Side-chain replacements in a minibinder against a Ciceribacter ABM domain-containing protein

The starting design was a 65-residue helical minibinder that lay against a helical stretch and an adjoining strand of an ABM domain-containing protein from Ciceribacter. All structures and binding outcomes here were computed, and none has experimental support.

Target sequence: MEKAYELVVYDVADRESAIAARESIKAILSTFPGYLGWRTLAAADGSAKLADMVTWRSLDDAKSAAKKVESDPAFAPFMAHVAGINLMGHFSEV

Starting binder sequence: NPEIDEETREQYERQFRYFTPGQRYLLRQIRKAKEEGDEKAYREYFSAFSFAFPNDREVLEYLLQ

Predicted complex (target, then binder):
């Protein structure tokens, strides 16, 4: 299986609150099939922009996880912080 | 809705035009839960919206009619 790297770059309403909300869902996400890791980033210039790289064992696992996140209310408080989406996609290491 | 005058409806439509991706996500999930009859999900997503966006509760209720 080829690993999938889920990349998201997004604006948030409040930087500190969004970082805290992101931390609150790490335990849940780490239980999803195929989860390998999550690198959580915030804009180096201090702006209200965050980035995520979630690594999955396969693209199918990443897609299945996205469906679970989409329809699980446990993620709603985090999702509420999203003020804009700059990039969202799945990538392979080359 | 006959209980909402035109000025109020236009204001709600203007507020909706500026919804963030987070607000649009929550609205989508509330609508899906309503269509599916999933009362628990409906209450959870509605609460998440109301907590995060207390000033947009009335426009949310308008959009859910």
């Amino acid at each position: 299986m080829e690993k999938a790297y889920e990349l998201v770059v997004y604006d948030v309403a409040d930087r500190e609150s969004a970082i805290a909300a992101r931390e609150s869902i790490k335990a849940i996400l780490s239980t999803f099939p195929g989860y390998l890791g999550w690198r959580t980033l915030a804009a180096a210039d201090g702006s209200a922009k965050l980035a995520d790289m979630v690594t999955w064992r396969s693209l199918d696992d990443a897609k299945s996880a996205a469906k679970k996140v989409e329809s699980d209310p446990a993620f709603a408080p985090f999702m509420a912080h999203v003020a804009g989406i700059n990039l969202m996609g799945h990538f392979s290491e080359v | 809705n006959p209980e909402i005058d035109e000025e109020t409806r236009e204001q709600y439509e203007r507020q909706f035009r500026y919804f963030t991706p987070g607000q649009r996500y929550l609205l989508r999930q509330i609508r899906k839960a309503k269509e599916e009859g999933d009362e628990k999900a409906y209450r959870e997503y509605f609460s998440a919206f109301s907590f995060a966006f207390p000033n947009d509760r009335e426009v949310l209720e308008y959009l859910l009619q």

Binder Thr20 and Pro21 rested on the target strand around Ala83, and Gly22 formed a backbone hydrogen bond with target Val82. Along the binder's second helix, Tyr25, Arg28 and Gln29 converged on target Glu70, while Leu26 covered target Ala76 and Ala80. From the third helix, binder Glu44 and Tyr45 met target Pro73, and the following loop placed Phe53 against target Ala80. Each candidate carried replacements in the binder and was compared with the incumbent, the best design up to that point.

The reading on Gln29Arg + Ala52Leu was a large predicted loss in affinity. Gln29 had hydrogen-bonded to target Glu70, and Ala52 had only grazed target Ala80. The candidate gave no reliable bound structure, so its new contacts were unknown. Leucine may have been too bulky beside the target helix, but the two replacements could not be separated. The starting design remained the incumbent.

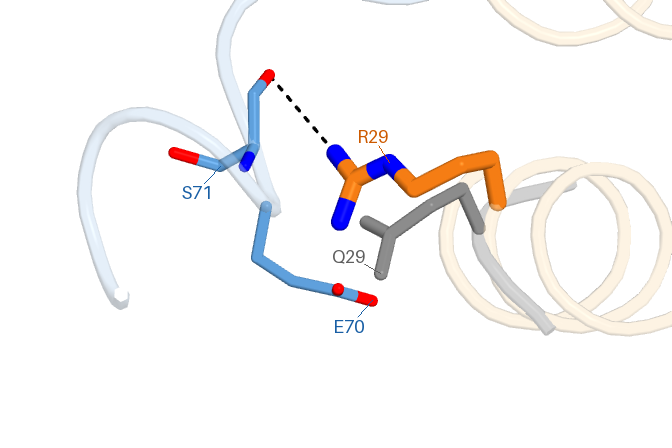
Gln29Arg near target Glu70 and Ser71, with the old side chain in gray, the new one in orange and target residues in blue. These views use one predicted model apiece and draw its polar contacts as dashes; the text goes by what most predictions agree on, which may be fewer bonds.

The model estimated that Pro21Val + Gln29Arg boosted binding. Val21 kept proline's packing along target Val82 to Ile85 and added a backbone hydrogen bond with Ala83, plausibly using the amide hydrogen that proline lacks. Arg29 retained the bond to the backbone of target Glu70, formed a salt bridge with its carboxylate and reached Ser71. Binder Tyr45 lost its bond to the backbone of target Asp72. Both replacements were carried forward, and the tolerance of Arg29 here cast suspicion on Leu52 in the first candidate.

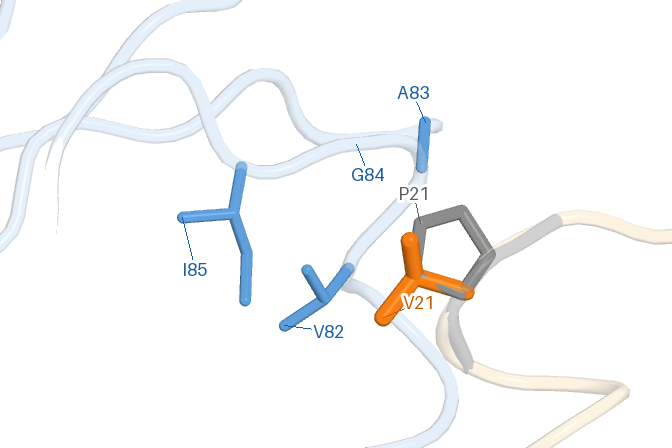
Pro21Val beside target Val82, Ala83, Gly84 and Ile85.

With Tyr25Phe + Tyr45Asn, recognition of the target was expected to deteriorate sharply. Tyr25 had bonded to the backbone of target Glu70 and leaned on Met79, while Tyr45 had bonded to the backbone of Ser71 and covered Pro73 and Ala76. No dependable complex emerged. Phenylalanine lacks the hydroxyl and asparagine lacks the ring and its reach, so either could have removed an anchor. The incumbent stood.

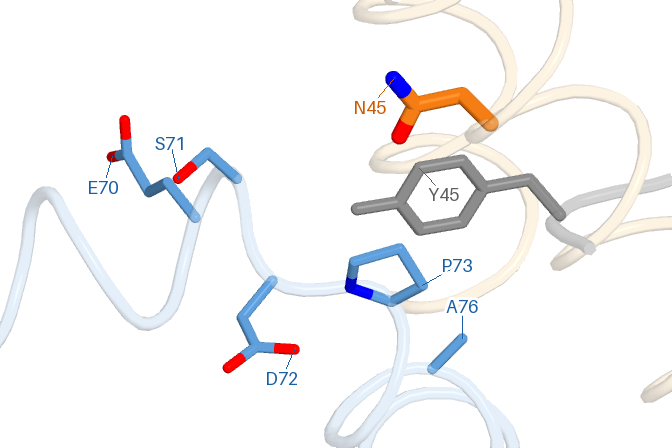
Tyr45Asn with target Glu70, Ser71, Asp72, Pro73 and Ala76.

For Gly22Arg + Arg29Lys, the forecast was a large drop in affinity. Gly22 had sat close enough to target Val82 to bond backbone to backbone, and Arg29 had engaged Glu70 and Ser71. The candidate could not be placed with confidence and was set aside. Crowding by arginine where there had been no side chain was a plausible cause, although lysine may have contributed.

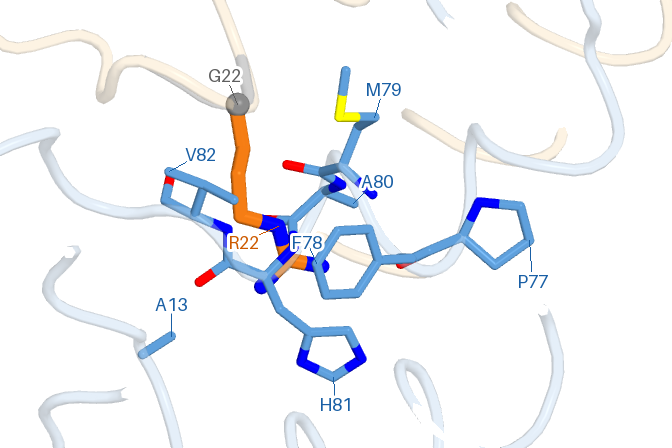
Gly22Arg, laid onto the earlier design's pose, near target Ala13 and Pro77 through Val82.

The model estimated that Arg29Lys + Phe53Ile diminished binding. Lys29 preserved the salt bridge and backbone bond with target Glu70 but no longer touched Ser71. Ile53 only brushed target Ala80, where the phenyl ring had packed. Binder Ala48 gained contact with target Ala76 and Pro77, while Val21 left Ile85. The smaller side chains may have covered the target less well, and neither was kept.

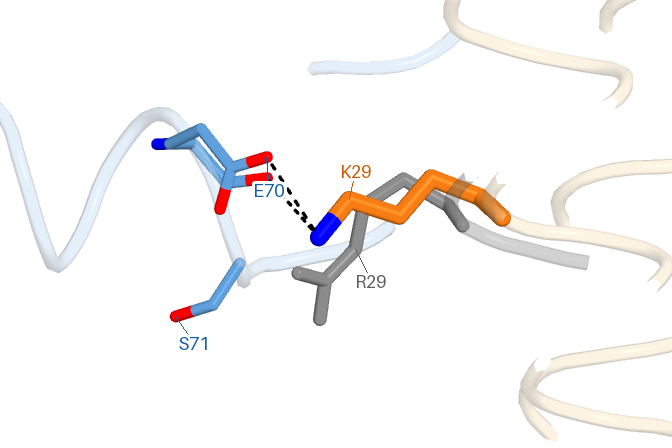
Arg29Lys beside target Glu70 and Ser71.

With Val21Pro + Glu44Ala, recognition was predicted to continue essentially unaltered. The restored proline packed on the same target strand residues but gave up the backbone bond with Ala83. Ala44 touched target Pro73 as glutamate had. Unless the effects cancelled, neither that bond nor the charge at position 44 mattered much, which suggested that Arg29 had supplied more of the earlier gain. The incumbent was retained.

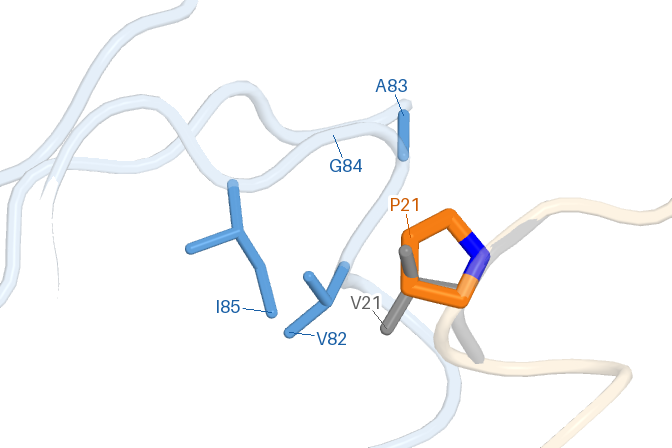
Val21Pro along target Val82, Ala83, Gly84 and Ile85.

The reading on Tyr25His + Arg28Tyr was a large predicted loss in affinity. His25 reproduced tyrosine's bond to the backbone of target Glu70 and its packing on Glu70 and Met79. Tyr28 made no lasting contact, so the salt bridge from Arg28 to Glu70 disappeared, and binder Val21 slipped off target Ile85. The lost charge pair and the smaller ring could both have contributed, though the contacts did not fully explain so large an effect. Neither replacement advanced.

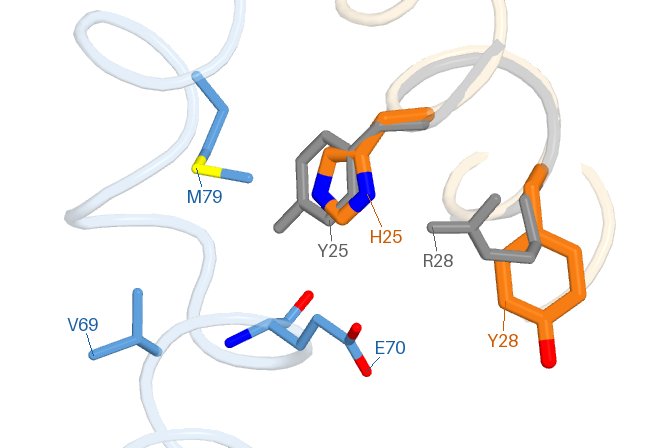
Tyr25His + Arg28Tyr near target Val69, Glu70 and Met79.

The model estimated that Arg29Lys + Phe53Tyr weakened binding. Lys29 again held target Glu70 and missed Ser71. Tyr53 kept the packing on target Ala80, bonded to its backbone and reached Ala13. Binder Ala48 met target Ala76, but Val21 lost Val82 and Ile85. Lysine had now appeared in several weaker candidates, suggesting that arginine's broader guanidinium group suited this site better, although lysine was never tested alone. The incumbent was unchanged.

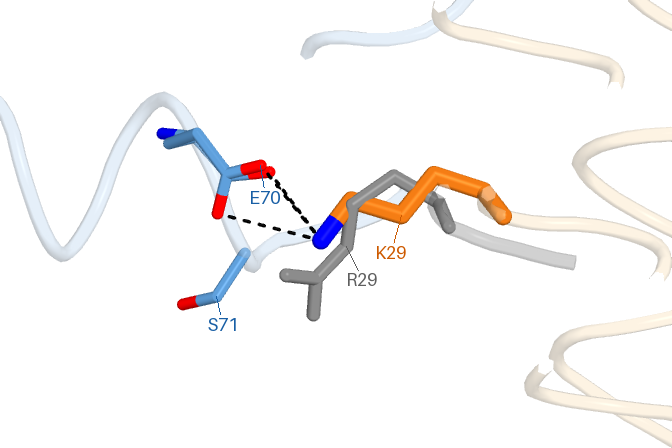
Arg29Lys next to target Glu70 and Ser71.

With Leu26Gln + Tyr45Phe, recognition was expected to deteriorate markedly. Leu26 had covered the methyl groups of target Ala76 and Ala80, and Tyr45 had bonded to the backbone of Ser71. No credible binding arrangement was found. Glutamine would bring a polar amide onto a nonpolar patch, and phenylalanine offers no hydroxyl, so either might have been responsible. The candidate was dropped.

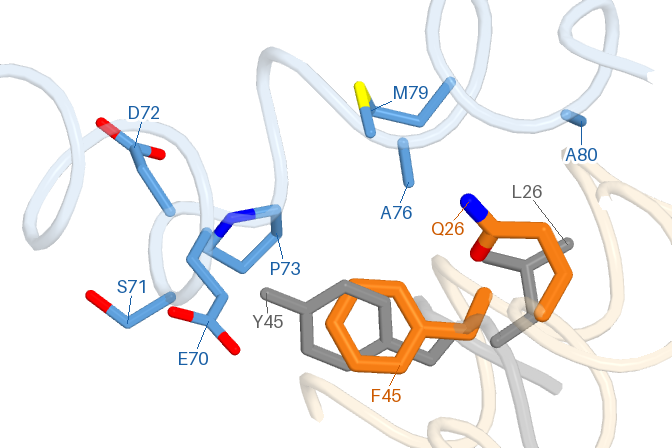
Leu26Gln + Tyr45Phe with target Glu70 through Pro73, Ala76, Met79 and Ala80.

For Ala52Val + Phe53His, the forecast was a gain in affinity. Val52 packed against target Ala80 and His81, where alanine had scarcely reached. His53 exchanged phenylalanine's packing on Ala80 for a hydrogen bond to its backbone, and binder Ala48 settled onto target Ala76 and Pro77. Binder Val21 lost target Val82 and Ile85, and Arg28 lost its salt bridge with Glu70. A closer fit along the target helix apparently outweighed these losses. The pair was carried forward in the new incumbent, with the credit undivided.

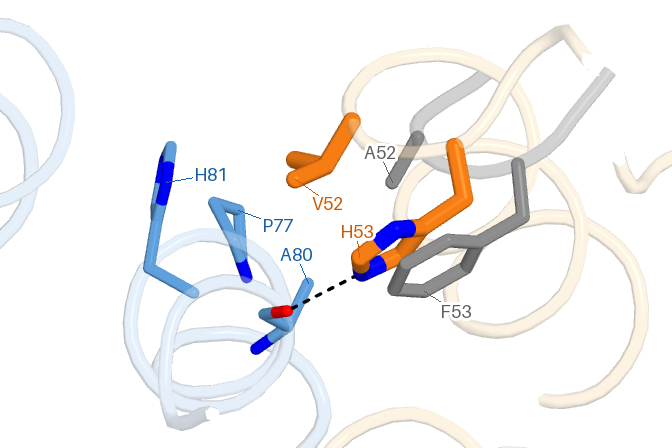
Ala52Val + Phe53His beside target Pro77, Ala80 and His81.

The model estimated that Glu44Lys + Val52Ile greatly diminished binding. Glu44 had touched target Pro73, and Val52 had fitted against Ala80 and His81. The candidate yielded no trustworthy complex and was not kept. Together with the leucine result, this hinted that position 52 had little room beyond valine, although the charge reversal at position 44 remained an alternative explanation.

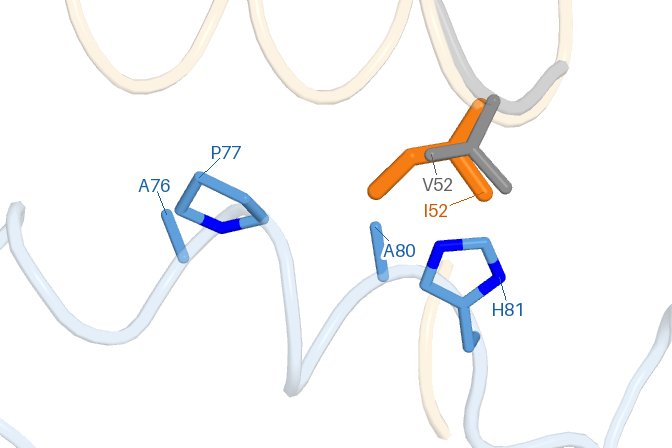
Val52Ile, laid onto the earlier design's pose, near target Ala76, Pro77, Ala80 and His81.

With Pro2Leu + Ser47Asp, recognition was predicted to stay about the same. Neither the position near the binder's amino terminus nor the one in its third helix made steady contact with the target, before or after. Both probably lay clear of the binding surface, and the incumbent stayed.

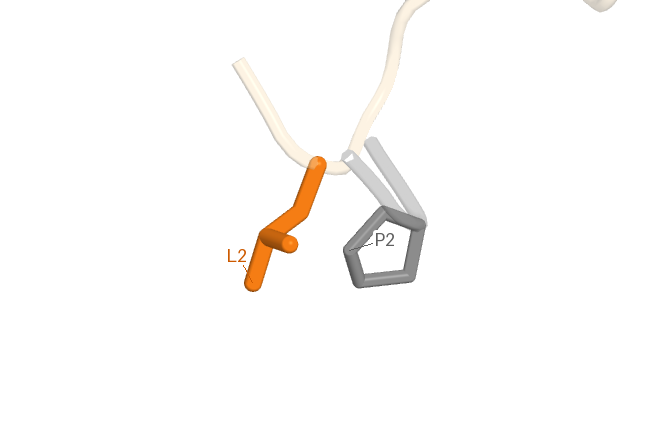
Pro2Leu, with no target residue close enough to be drawn.

The reading on Tyr25Met + Ala41Ile was a large predicted loss in affinity. Met25 still touched target Met79 but lost both the packing and the backbone bond at Glu70. Ile41 packed on target Pro73, which alanine had hardly touched. Binder Leu26 gained target Met79, while Val21 lost its packing on Ala83. The added nonpolar contact apparently did not compensate for tyrosine's hold on Glu70, and the candidate was discarded.

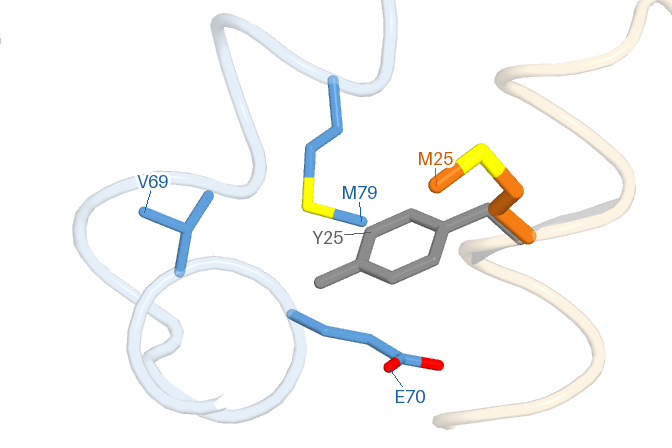
Tyr25Met near target Val69, Glu70 and Met79.

The model estimated that Arg57Glu + Tyr62Glu strongly reduced binding. Both positions lay in the binder's fourth helix, with no steady target contact in either form. Nevertheless, binder Ala48 lost target Pro77, Val52 lost His81, and His53 lost its bond to Ala80. The added negative charge or altered packing within the binder may have shifted this edge of the interface, but the contacts did not reveal how. The incumbent held.

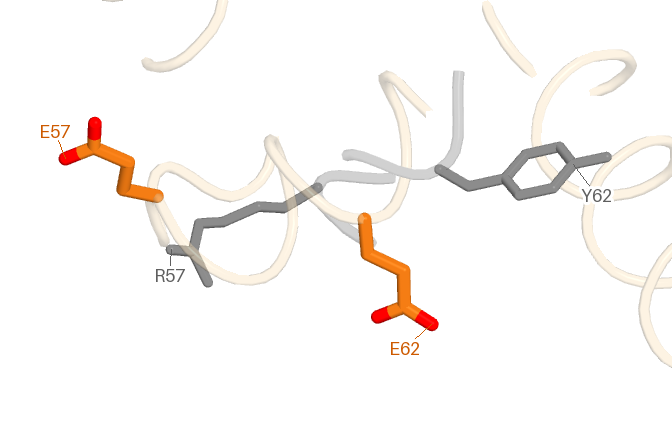
Arg57Glu + Tyr62Glu, with the old binder laid onto the new pose and no target residue close enough to be drawn.

With Leu26Tyr + Val52Arg, recognition was expected to deteriorate severely. Leu26 had lain on target Ala76 and Ala80, and Val52 on Ala80 and His81. The modelling did not settle on a bound structure. Both replacements put much larger side chains against the same face of the target helix, which probably prevented close approach. Neither was adopted.

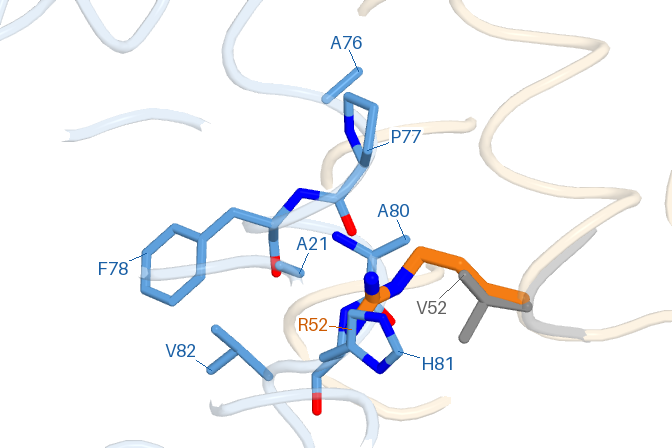
Val52Arg, laid onto the earlier design's pose, near target Ala21, Ala76, Pro77, Phe78, Ala80, His81 and Val82.

For Tyr45Leu + Ala48Phe, the forecast was a large fall in affinity. Tyr45 had combined a bond to the backbone of target Ser71 with packing on Pro73 and Ala76, while Ala48 had sat against Ala76 and Pro77. No reliable complex resulted. Leucine could not make the side-chain hydrogen bond, and phenylalanine may have overfilled a narrow gap. The incumbent remained.

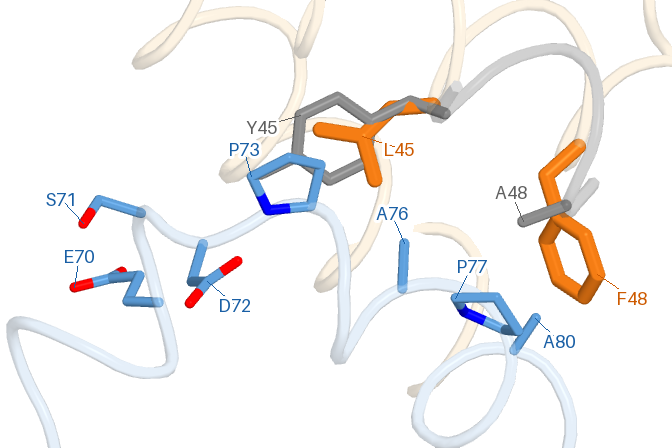
Tyr45Leu + Ala48Phe with target Glu70 through Pro73, Ala76, Pro77 and Ala80.

The model estimated that Val21Thr + Glu44Gln left binding about the same. Thr21, similar in shape to valine, kept the backbone bond with target Ala83 and packed on Val82 instead of Ala83 and Gly84. Gln44 touched target Pro73 as glutamate had. Both positions again appeared tolerant, and the incumbent was kept.

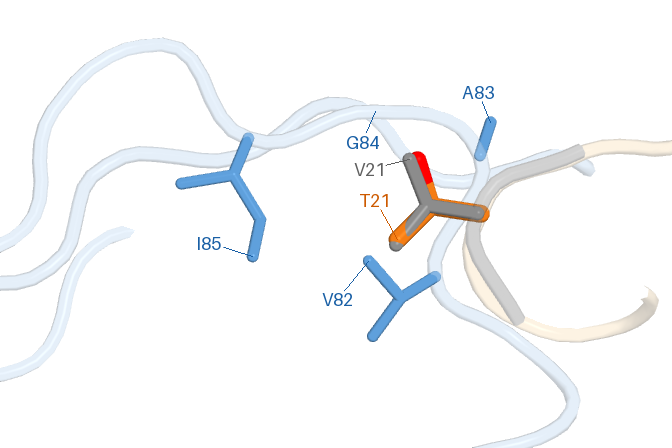
Val21Thr along target Val82, Ala83, Gly84 and Ile85.

The best design overall carried Pro21Val + Gln29Arg + Ala52Val + Phe53His. It was predicted to bind far better than the starting design, with a confidently modelled interface.

Final binder sequence: NPEIDEETREQYERQFRYFTVGQRYLLRRIRKAKEEGDEKAYREYFSAFSFVHPNDREVLEYLLQ

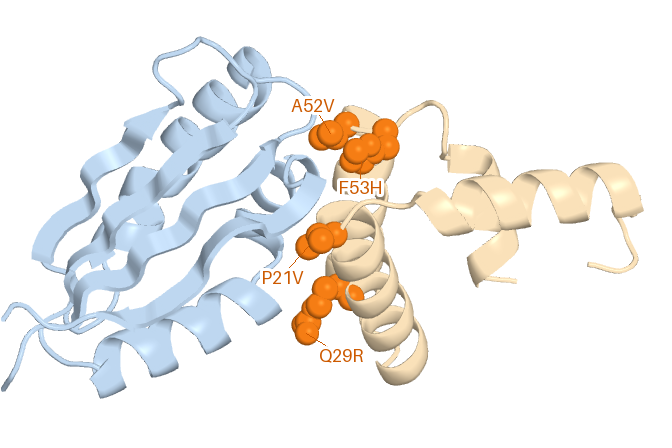
The whole final complex, with the target in pale blue, the binder in pale orange and the side chains that differ from the start as orange spheres.

Because replacements came in pairs, individual preferences remained inferences. The predictions favored a binder that hydrogen-bonded to exposed target backbone and fitted closely over a small nonpolar patch. At target Glu70 and Ser71, they favored tyrosine at binder positions 25 and 45, each combining ring packing with a backbone bond, and arginine rather than lysine at 29. The final design kept these backbone bonds without a steady salt bridge to Glu70. Over target Ala76, Pro77, Ala80 and His81, the favored binder residues were compact and nonpolar, namely Leu26, Ala48 and Val52, with His53 bonding to the backbone of Ala80. At target Val82 and Ala83, binder Gly22 allowed close backbone pairing, while position 21 accepted valine, proline or threonine.

Binder position 44 tolerated glutamate, alanine or glutamine beside target Pro73. The predictions argued against replacing either interface tyrosine, adding bulk at binder positions 22, 26, 48 or 52, putting a polar side chain at 26, or introducing glutamates together at 57 and 62, even though those positions made no steady contact with the target.